Researcher: The surface this nanobody covers is a patch of helices, strands and loops, mixing hydrophobic and charged side chains, on a bacterial polymerase nucleotidyl transferase domain-containing protein.

The target sequence is: MMQLSFRILLMTMRPSVALHARRYAVLAATQRFGVSNPRVFGSVLRGTDTEGSDLDLLVDAKPGTTLFDLGGLKDELEEALGITVDVLTPADLPAKFRAAVLAEARAI

The starting nanobody is: EVQLVESGGGLVQPGRSLTLSCAASGFYSSSSIDGWYRQAPGKQRELVAAIFPGYPLYADSVKGRFTISRDNAKNSIYLQMNSLRPEDTALYYCARGVVRNGEIIKTYWGQGTQVTVSS

Computed backbone of the complex, before any changes:
């Protein structure tokens, strides 16, 4: 009963609130998965996130980082934060929006 | 498989407002580009607005009058159309572009919803 209620609360949290509460864990996970320069973009960056919004992260992949590593990071962060997390690299960004996202993304 | 269903079209007088809704189902990634396109009779389909998380883009003809937004919890895309003009009359399509390596490789389309602006 208590465990279910706690999970429901976490799943309804705004991503900005969840990130603020667990910033250290997010930074530690990025180090373990071999990525660097974790930044936020999207609704969290703009202060318009709501319950049910995604956490949009931009990271730099080190040489040798695979799609499996990025998927593992996504899974770990979703478990730790209780929200949907998307992890992108600059190459994953659509070309039309890439420059704007890179210029405005903010370090965690 | 992505499915898109538009709603909210209709007949309105010039100067009035409409909100178009697009209910999406199936795959979504934050690298996807969602958007609204329109096609008037005898014309080619044209981009009206597109959105990437936190980054809207508008055709010059609608900038300042139309607002695109996305609600990820409802997997829905919206187009708020204010100050409608007769030249906004068209069949409006919702679209989701799947992006790989920064390029759209596949676009899913809805069936379209008609917007008619006339006295």
């Amino acid at each position: 009963m208590m465990q279910l209620s706690f999970r429901i609360l976490l799943m309804t949290m705004r991503p900005s609130v969840a990130l603020h509460a667990r910033r250290y864990a997010v930074l530690a996970a990025t180090q373990r998965f071999g990525v660097s320069n974790p930044r936020v973009f999207g609704s969290v960056l703009r202060g318009t996130d709501t319950e049910g919004s995604d956490l949009d992260l931009l990271v730099d992949a080190k040489p040798g980082t695979t799609l499996f590593d990025l998927g593992g990071l996504k899974d770990e962060l979703e478990e730790a934060l209780g929200i949907t997390v998307d992890v992108l690299t600059p190459a994953d960004l659509p070309a039309k929006f890439r420059a704007a996202v890179l210029a405005e993304a903010r370090a965690i | 498989e992505v499915q898109l269903v538009e709603s909210g079209g209709g007949l309105v007088q010039p100067g009035r407002s409409l909100t178009l809704s697009c209910a999406a189902s199936g795959f979504y990634s934050s690298s996807s580009i969602d958007g609204w396109y329109r096609q008037a009779p005898g014309k080619q389909r044209e981009l009206v607005a597109a959105i990437f998380p936190g980054y809207p883009l508008y055709a010059d003809s609608v900038k300042g009058r139309f607002t695109i937004s996305r609600d990820n919890a409802k997997n829905s895309i919206y187009l708020q159309m204010n100050s409608l003009r007769p030249e906004d009359t068209a069949l409006y399509y919702c679209a989701r572009g799947v992006v790989r390596n920064g390029e759209i490789i596949k676009t899913y389309w809805g069936q379209g919803t008609q917007v008619t602006v006339s006295s």

How do they meet?

Modeller: Every structure and binding effect here is inferred by computation, not measured. Numbering runs sequentially along each chain, with no antibody scheme. The binder's Ile33, Phe52, Tyr55, Leu57 and Val99 gather around target Pro94 and Phe97. Binder Tyr55 also hydrogen-bonds to target Glu104, while the backbones of binder Gly54 and Gly102 bond to target Arg46 and to target Ala91 and Ala95, respectively.

Researcher: The first round changes the binder by Ile33→Val/Gly54→Gln/Gly102→Met, one mutation in each CDR. What happens?

Modeller: The combination is predicted to destabilize the complex. It shortens a side chain resting on target Pro94 and Phe97 and replaces both hydrogen-bonding glycines. No reliable pose emerges, and no single mutation can be blamed. The starting design remains the current lead.

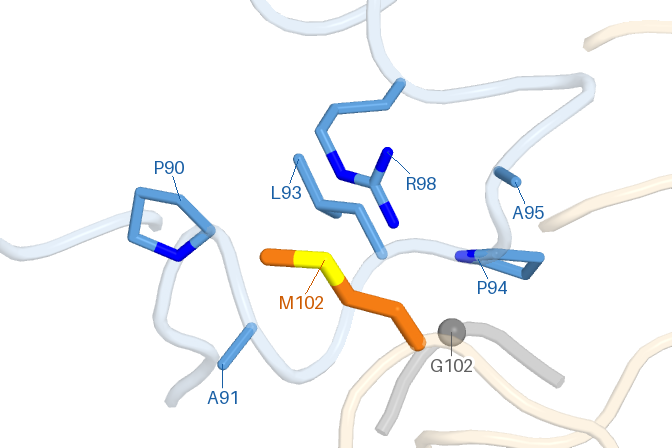
Gly102→Met is shown near target Ala91, Ala95 and Arg98, with the old side chain gray, the new one orange and target residues blue. Each close-up shows one of several predicted models, with close polar atoms joined by dashes; only those that persist from model to model count as bonds in the text.

Researcher: What about Phe52→Arg, in CDR2?

Modeller: That is expected to reduce affinity. The phenylalanine lies against target Phe41, Leu93, Pro94, Phe97 and Val101. The variant's placement is uncertain, but such hydrophobic surroundings probably suit a ring better than a charge.

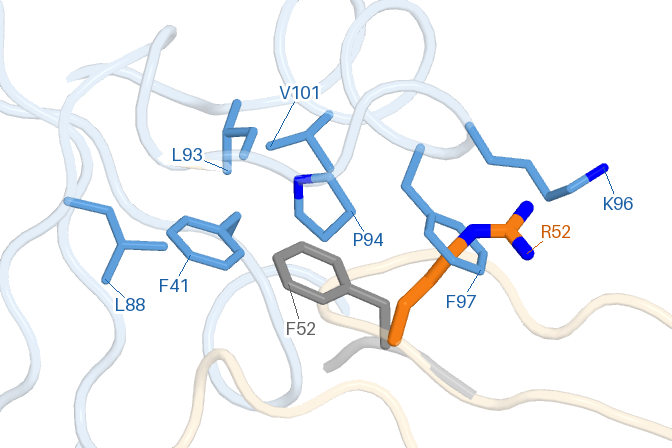
Phe52→Arg is shown near target Leu93, Pro94 and Phe97, with the variant laid onto the earlier design's pose.

Researcher: And Pro53→Met, next door?

Modeller: It is predicted to stabilize the complex, and the variant becomes the current lead. Proline only grazes the target, whereas methionine reaches target Phe41, Asp56 and Leu88. That reach seems to outweigh the contacts lost between binder Ser30 and target Asp86, binder Phe52 and target Phe41, and binder Gly102 and target Ala95.

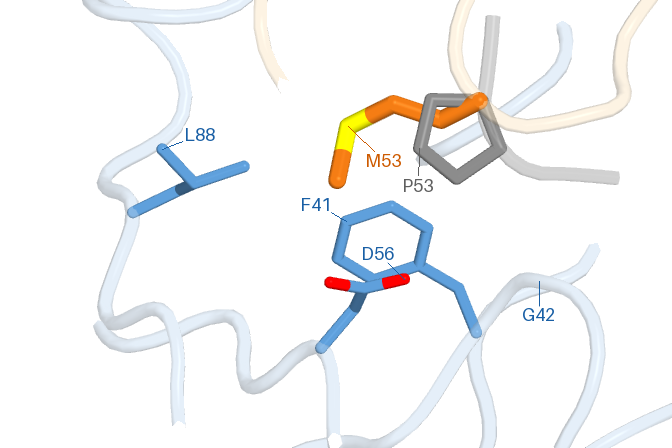
Pro53→Met is shown with target Phe41, Asp56 and Leu88.

Researcher: How does Tyr55→Lys fare in the same loop?

Modeller: Expected affinity falls sharply. In the current lead, the tyrosine nestles among target Phe41, Gly42, Arg46, Val101 and Glu104, hydrogen-bonding to Glu104 and the Gly42 backbone. Lysine gives no dependable pose. Although it could pair with glutamate, it presumably cannot replace a broad ring tipped with a hydroxyl.

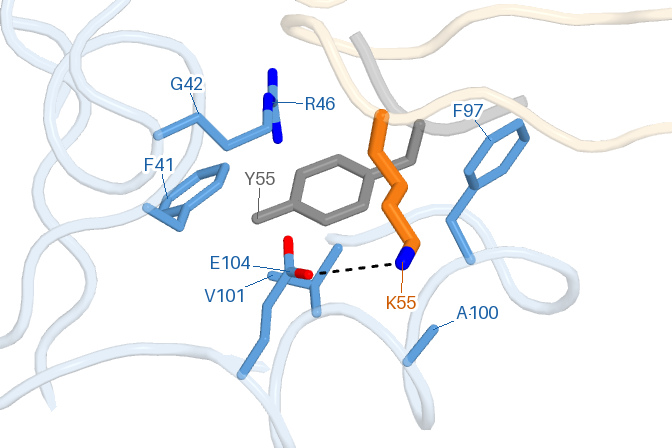
Tyr55→Lys is shown with target Gly42, Arg46 and Glu104.

Researcher: What does Gly102→Asn do in CDR3?

Modeller: It is predicted to destabilize the complex greatly. The glycine shares a backbone hydrogen bond with target Ala91. Asparagine could in principle make that bond too, and without a trustworthy pose the contacts do not explain the loss.

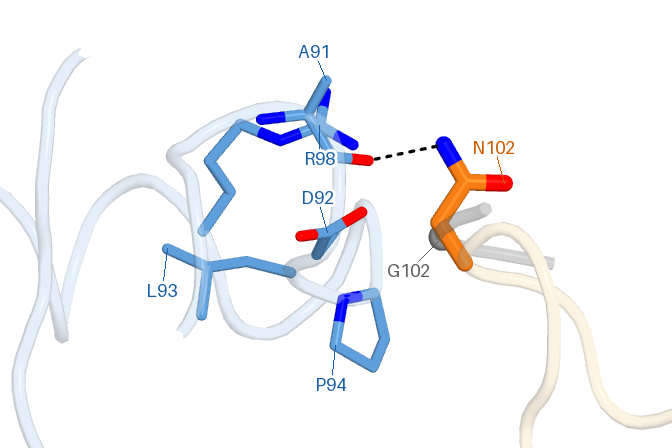
Gly102→Asn is shown with target Ala91, Asp92 and Arg98.

Researcher: The next round combines Gly54→Tyr/Pro56→Tyr/Asn101→Trp, across CDR2 and CDR3. What is the result?

Modeller: A large reduction in affinity is expected. Binder Gly54 bonds to target Arg46, while binder Pro56 merely brushes target Phe97, and binder Asn101 skims target Ala91 and Asp92. Three added aromatics may be hard to accommodate, but the variant cannot be placed reliably and their effects cannot be separated.

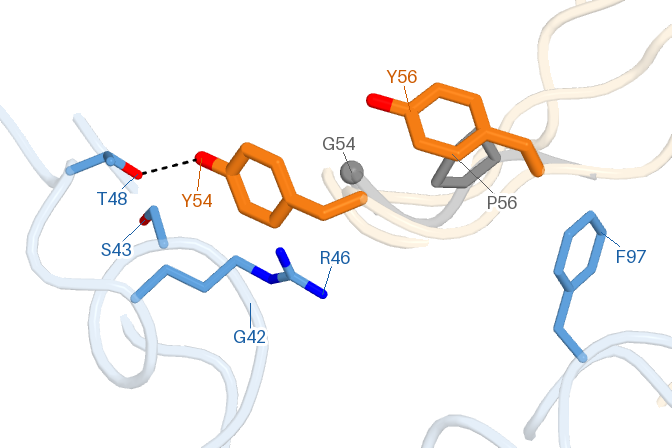
Gly54→Tyr/Pro56→Tyr is shown with target Ser43, Arg46 and Phe97.

Researcher: What about Ala50→Phe, at the start of CDR2?

Modeller: This mutation is predicted to destabilize the complex. Alanine hardly reaches target Phe97, and the much larger ring still only grazes target Lys96 and Phe97. The bulk adds little packing, though that alone does not explain the penalty.

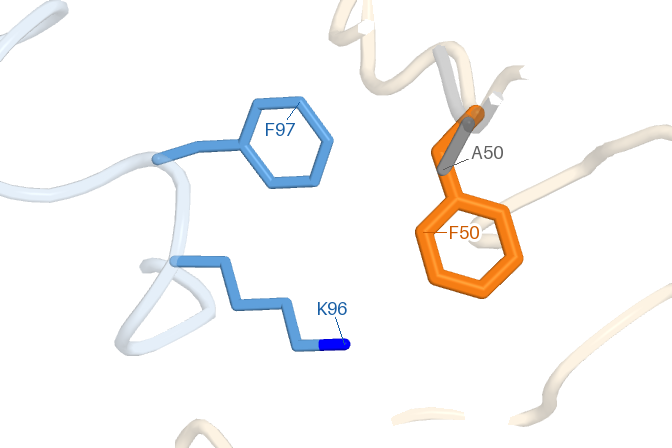
Ala50→Phe is shown with target Lys96 and Phe97.

Researcher: And Tyr55→Asn?

Modeller: It is expected to reduce affinity. Asparagine keeps the hydrogen bond to target Glu104 but loses the bond to target Gly42 and all the ring's packing. The glutamate bond therefore appears to be only part of what tyrosine contributes.

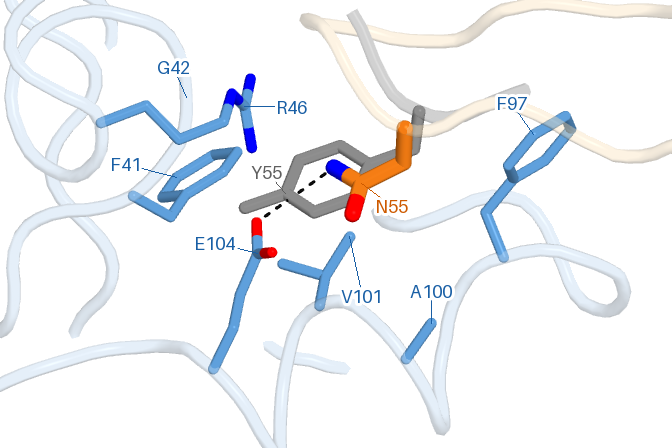
Tyr55→Asn is shown with target Phe41, Gly42 and Glu104.

Researcher: How does Ile33→Leu/Leu57→Ile/Gly102→Ala turn out?

Modeller: Strong destabilization of the complex is predicted. In the current lead, binder Ile33 rests on target Pro94 and Phe97, binder Leu57 rests on target Lys96 and Phe97, and binder Gly102 bonds to target Ala91. Altered branching might spoil the fit around Phe97, but with three mutations and no credible pose, the cause stays open.

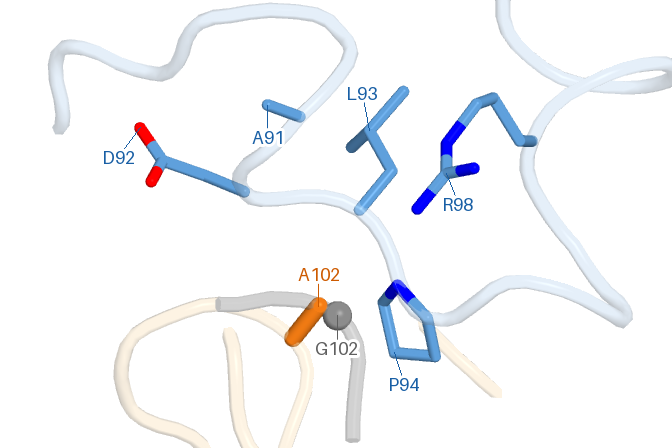
Gly102→Ala is shown with target Ala91, Pro94 and Arg98.

Researcher: What comes of Gly54→Val/Pro56→Thr, both in CDR2?

Modeller: The pair is expected to enhance affinity, and both mutations join Met53 in the current lead. Valine keeps the backbone bond to target Arg46 and adds packing against target Gly42, Ser43 and Arg46. Threonine, like proline, only skims target Phe97, and binder Gly102 regains its bond to target Ala95. The new packing may help, but neither mutation is tested alone.

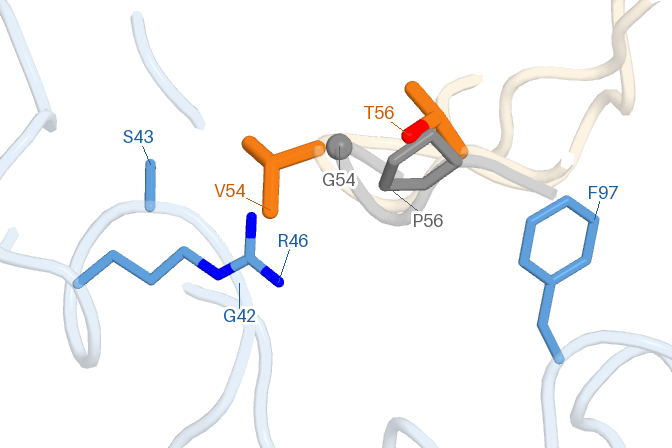
Gly54→Val/Pro56→Thr is shown with target Gly42, Ser43, Arg46 and Phe97.

Researcher: And Phe52→Met?

Modeller: Methionine here is predicted to destabilize the complex. It still meets target Pro94 and Phe97 but loses target Leu93, and binder Val54 slips off target Ser43. Taken with the arginine result, this suggests that the ring's shape matters along with its hydrophobicity.

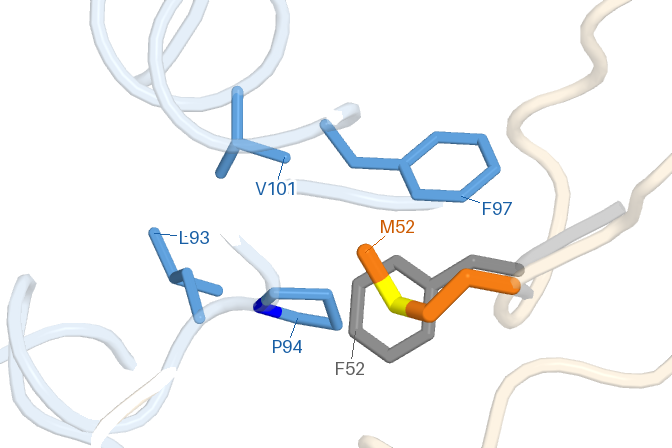
Phe52→Met is shown with target Leu93, Pro94 and Phe97.

Researcher: This round brings Met53→Arg/Leu57→Asp/Ile105→Val, in CDR2 and CDR3. How does it fare?

Modeller: Together they are predicted to stabilize the complex, and all three are carried forward. Arginine gives up methionine's contact with target Phe41 but forms salt bridges with Asp56 and Asp86 on the target's strands. Binder Asp57 lies against target Lys96 and Phe97, as leucine does, and adds a salt bridge to that lysine. Binder Ser30 also returns to target Asp86, while binder position 105 has no lasting contact before or after. Charge matching is a plausible explanation, though the credit cannot be divided.

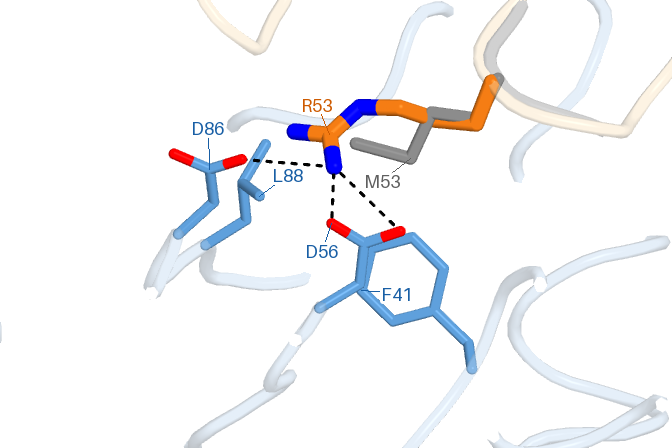
Met53→Arg is shown with target Phe41, Asp56 and Asp86.

Researcher: What does Gly102→Trp do?

Modeller: It is expected to enhance affinity and enters the current lead. Tryptophan keeps the backbone bond to target Ala91, trades the one to Ala95 for one to Arg98, and settles against target Pro90, Ala91 and Arg98. Binder Ser31 and Val99 gain contact with target Asp92, and binder Asn101 gains a backbone bond to target Ala91. The broad indole may supply packing that asparagine, alanine and methionine cannot, although those appear in earlier designs, the latter two alongside other mutations.

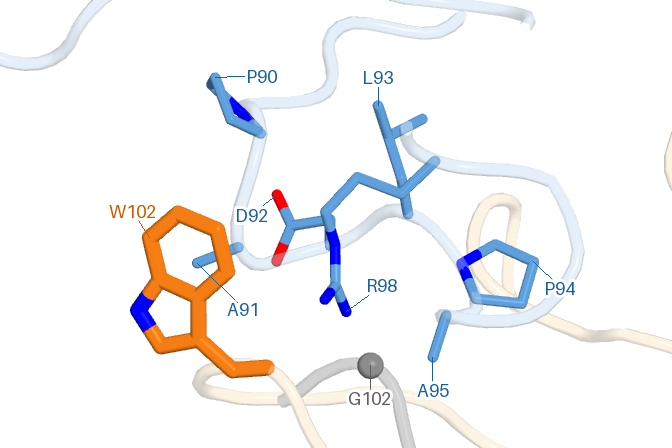
Gly102→Trp is shown with target Pro90, Ala91 and Arg98.

Researcher: What about Ala50→Met/Tyr55→Gln, back in CDR2?

Modeller: That pair is predicted to destabilize the complex severely. By now binder Ala50 sits against target Lys96 and Phe97, and binder Tyr55 retains its packing and hydrogen bonds. No convincing pose is found for the variant. Enlarging the alanine and removing the ring each echo earlier setbacks, so either or both could be responsible.

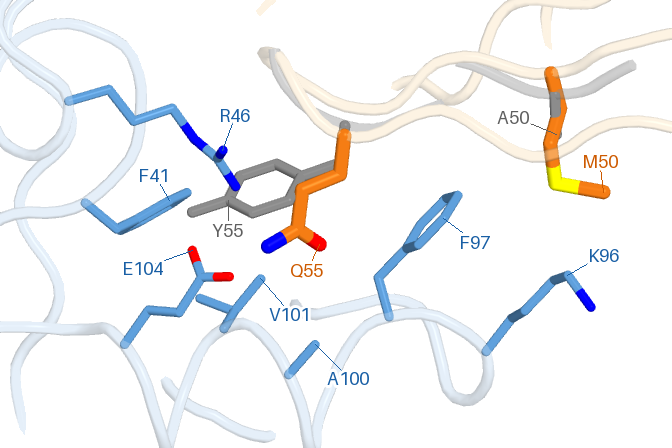
Ala50→Met/Tyr55→Gln is shown with target Arg46, Lys96, Phe97 and Glu104.

Researcher: And Val99→Ala, in CDR3?

Modeller: Affinity is expected to be much reduced. Valine touches target Asp92 and Pro94, while alanine holds no steady contact. Binder Ile33 picks up target Lys96, but binder Asn101 loses its bond to target Ala91, binder Trp102 leaves target Pro90, and binder Arg53 loses a further salt bridge that the current lead makes to target Asp54. Valine thus seems to brace the interface beyond its own contacts.

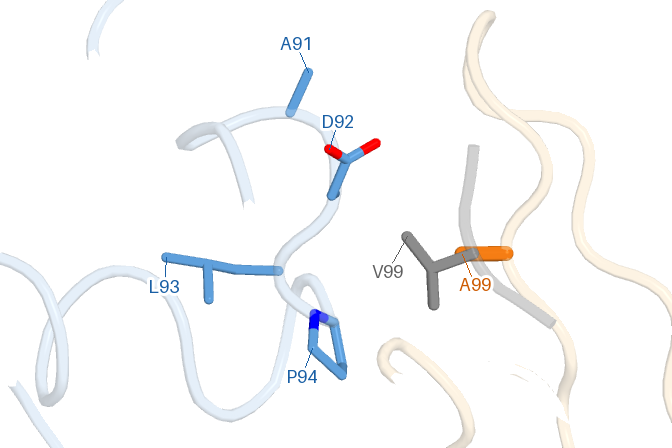
Val99→Ala is shown with target Asp92 and Pro94.

Researcher: How does Arg53→Ile/Thr56→Phe compare?

Modeller: It is predicted to destabilize the complex substantially. Isoleucine contacts target Phe41 and Asp56 but cannot make arginine's salt bridges to target Asp54, Asp56 and Asp86. Phenylalanine, like threonine, scarcely meets target Phe97. Binder Ala50 also loses target Phe97, and binder Tyr55 loses its packing against target Gly42. The missing salt bridges are a likely cause, though this round does not isolate them.

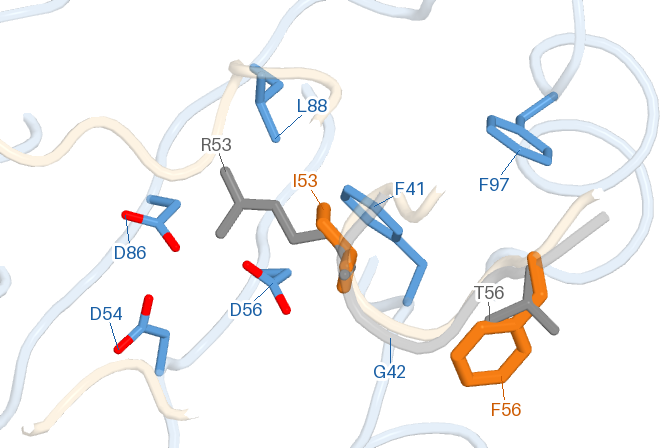
Arg53→Ile/Thr56→Phe is shown with target Asp54, Asp56, Asp86 and Phe97.

Researcher: What happens with Asn101→Leu, in CDR3?

Modeller: It is expected to reduce affinity greatly. Asparagine's backbone bond to target Ala91 gives way to a backbone bond and packing with target Asp92. That shift may seat the loop less favorably, but the contacts do not account for so large a loss.

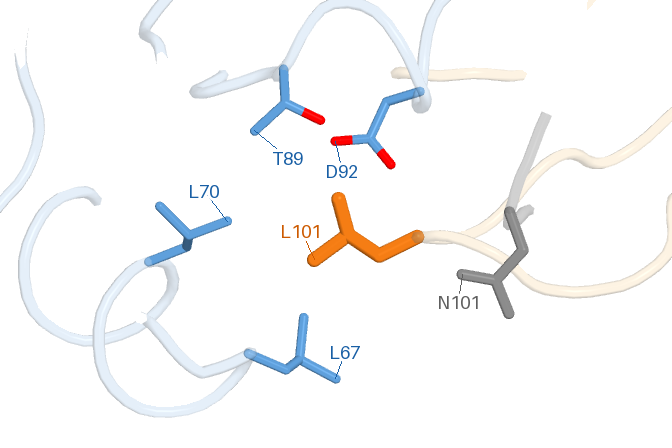
Asn101→Leu is shown near target Leu67, Leu70, Thr89 and Asp92, with the old binder laid onto the new pose.

Researcher: Which design comes out best overall?

Modeller: The one from the Gly102→Trp round, whose predicted affinity is far above that of the starting design. It carries Pro53→Arg/Gly54→Val/Pro56→Thr/Leu57→Asp/Gly102→Trp/Ile105→Val, and its interface is modelled with confidence.

Its sequence is: EVQLVESGGGLVQPGRSLTLSCAASGFYSSSSIDGWYRQAPGKQRELVAAIFRVYTDYADSVKGRFTISRDNAKNSIYLQMNSLRPEDTALYYCARGVVRNWEIVKTYWGQGTQVTVSS

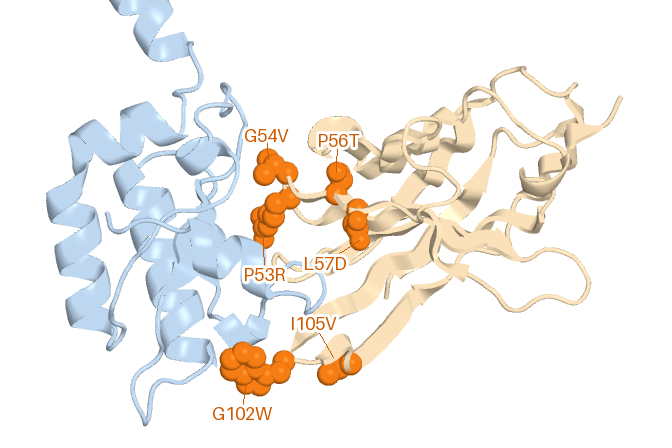
The whole final complex is shown with the target pale blue, the binder pale orange and the side chains that differ from the start as orange spheres.

Researcher: So what does this target want from a binder?

Modeller: The predictions favor a hydrophobic center over target Pro94 and Phe97, built from binder Ile33, an aromatic Phe52 and a branched Val99, with a small Ala50 beside them. Binder position 55 is best as tyrosine, combining ring packing with hydrogen bonds to target Gly42 and Glu104.

Around that center they favor complementary charges, with binder Arg53 facing the target's aspartates and binder Asp57 facing target Lys96, plus a compact binder Val54 against target Arg46, though each of these arrives with other mutations. In CDR3 they favor Asn101 and Trp102, both bonding to the backbone of target Ala91, with the tryptophan also covering target Pro90 and Arg98.

They argue against replacing the binder's rings at 52 and 55, enlarging 50, trimming 99, or placing leucine at 101 or asparagine at 102. Binder positions 56 and 105 make little or no contact and show no clear preference.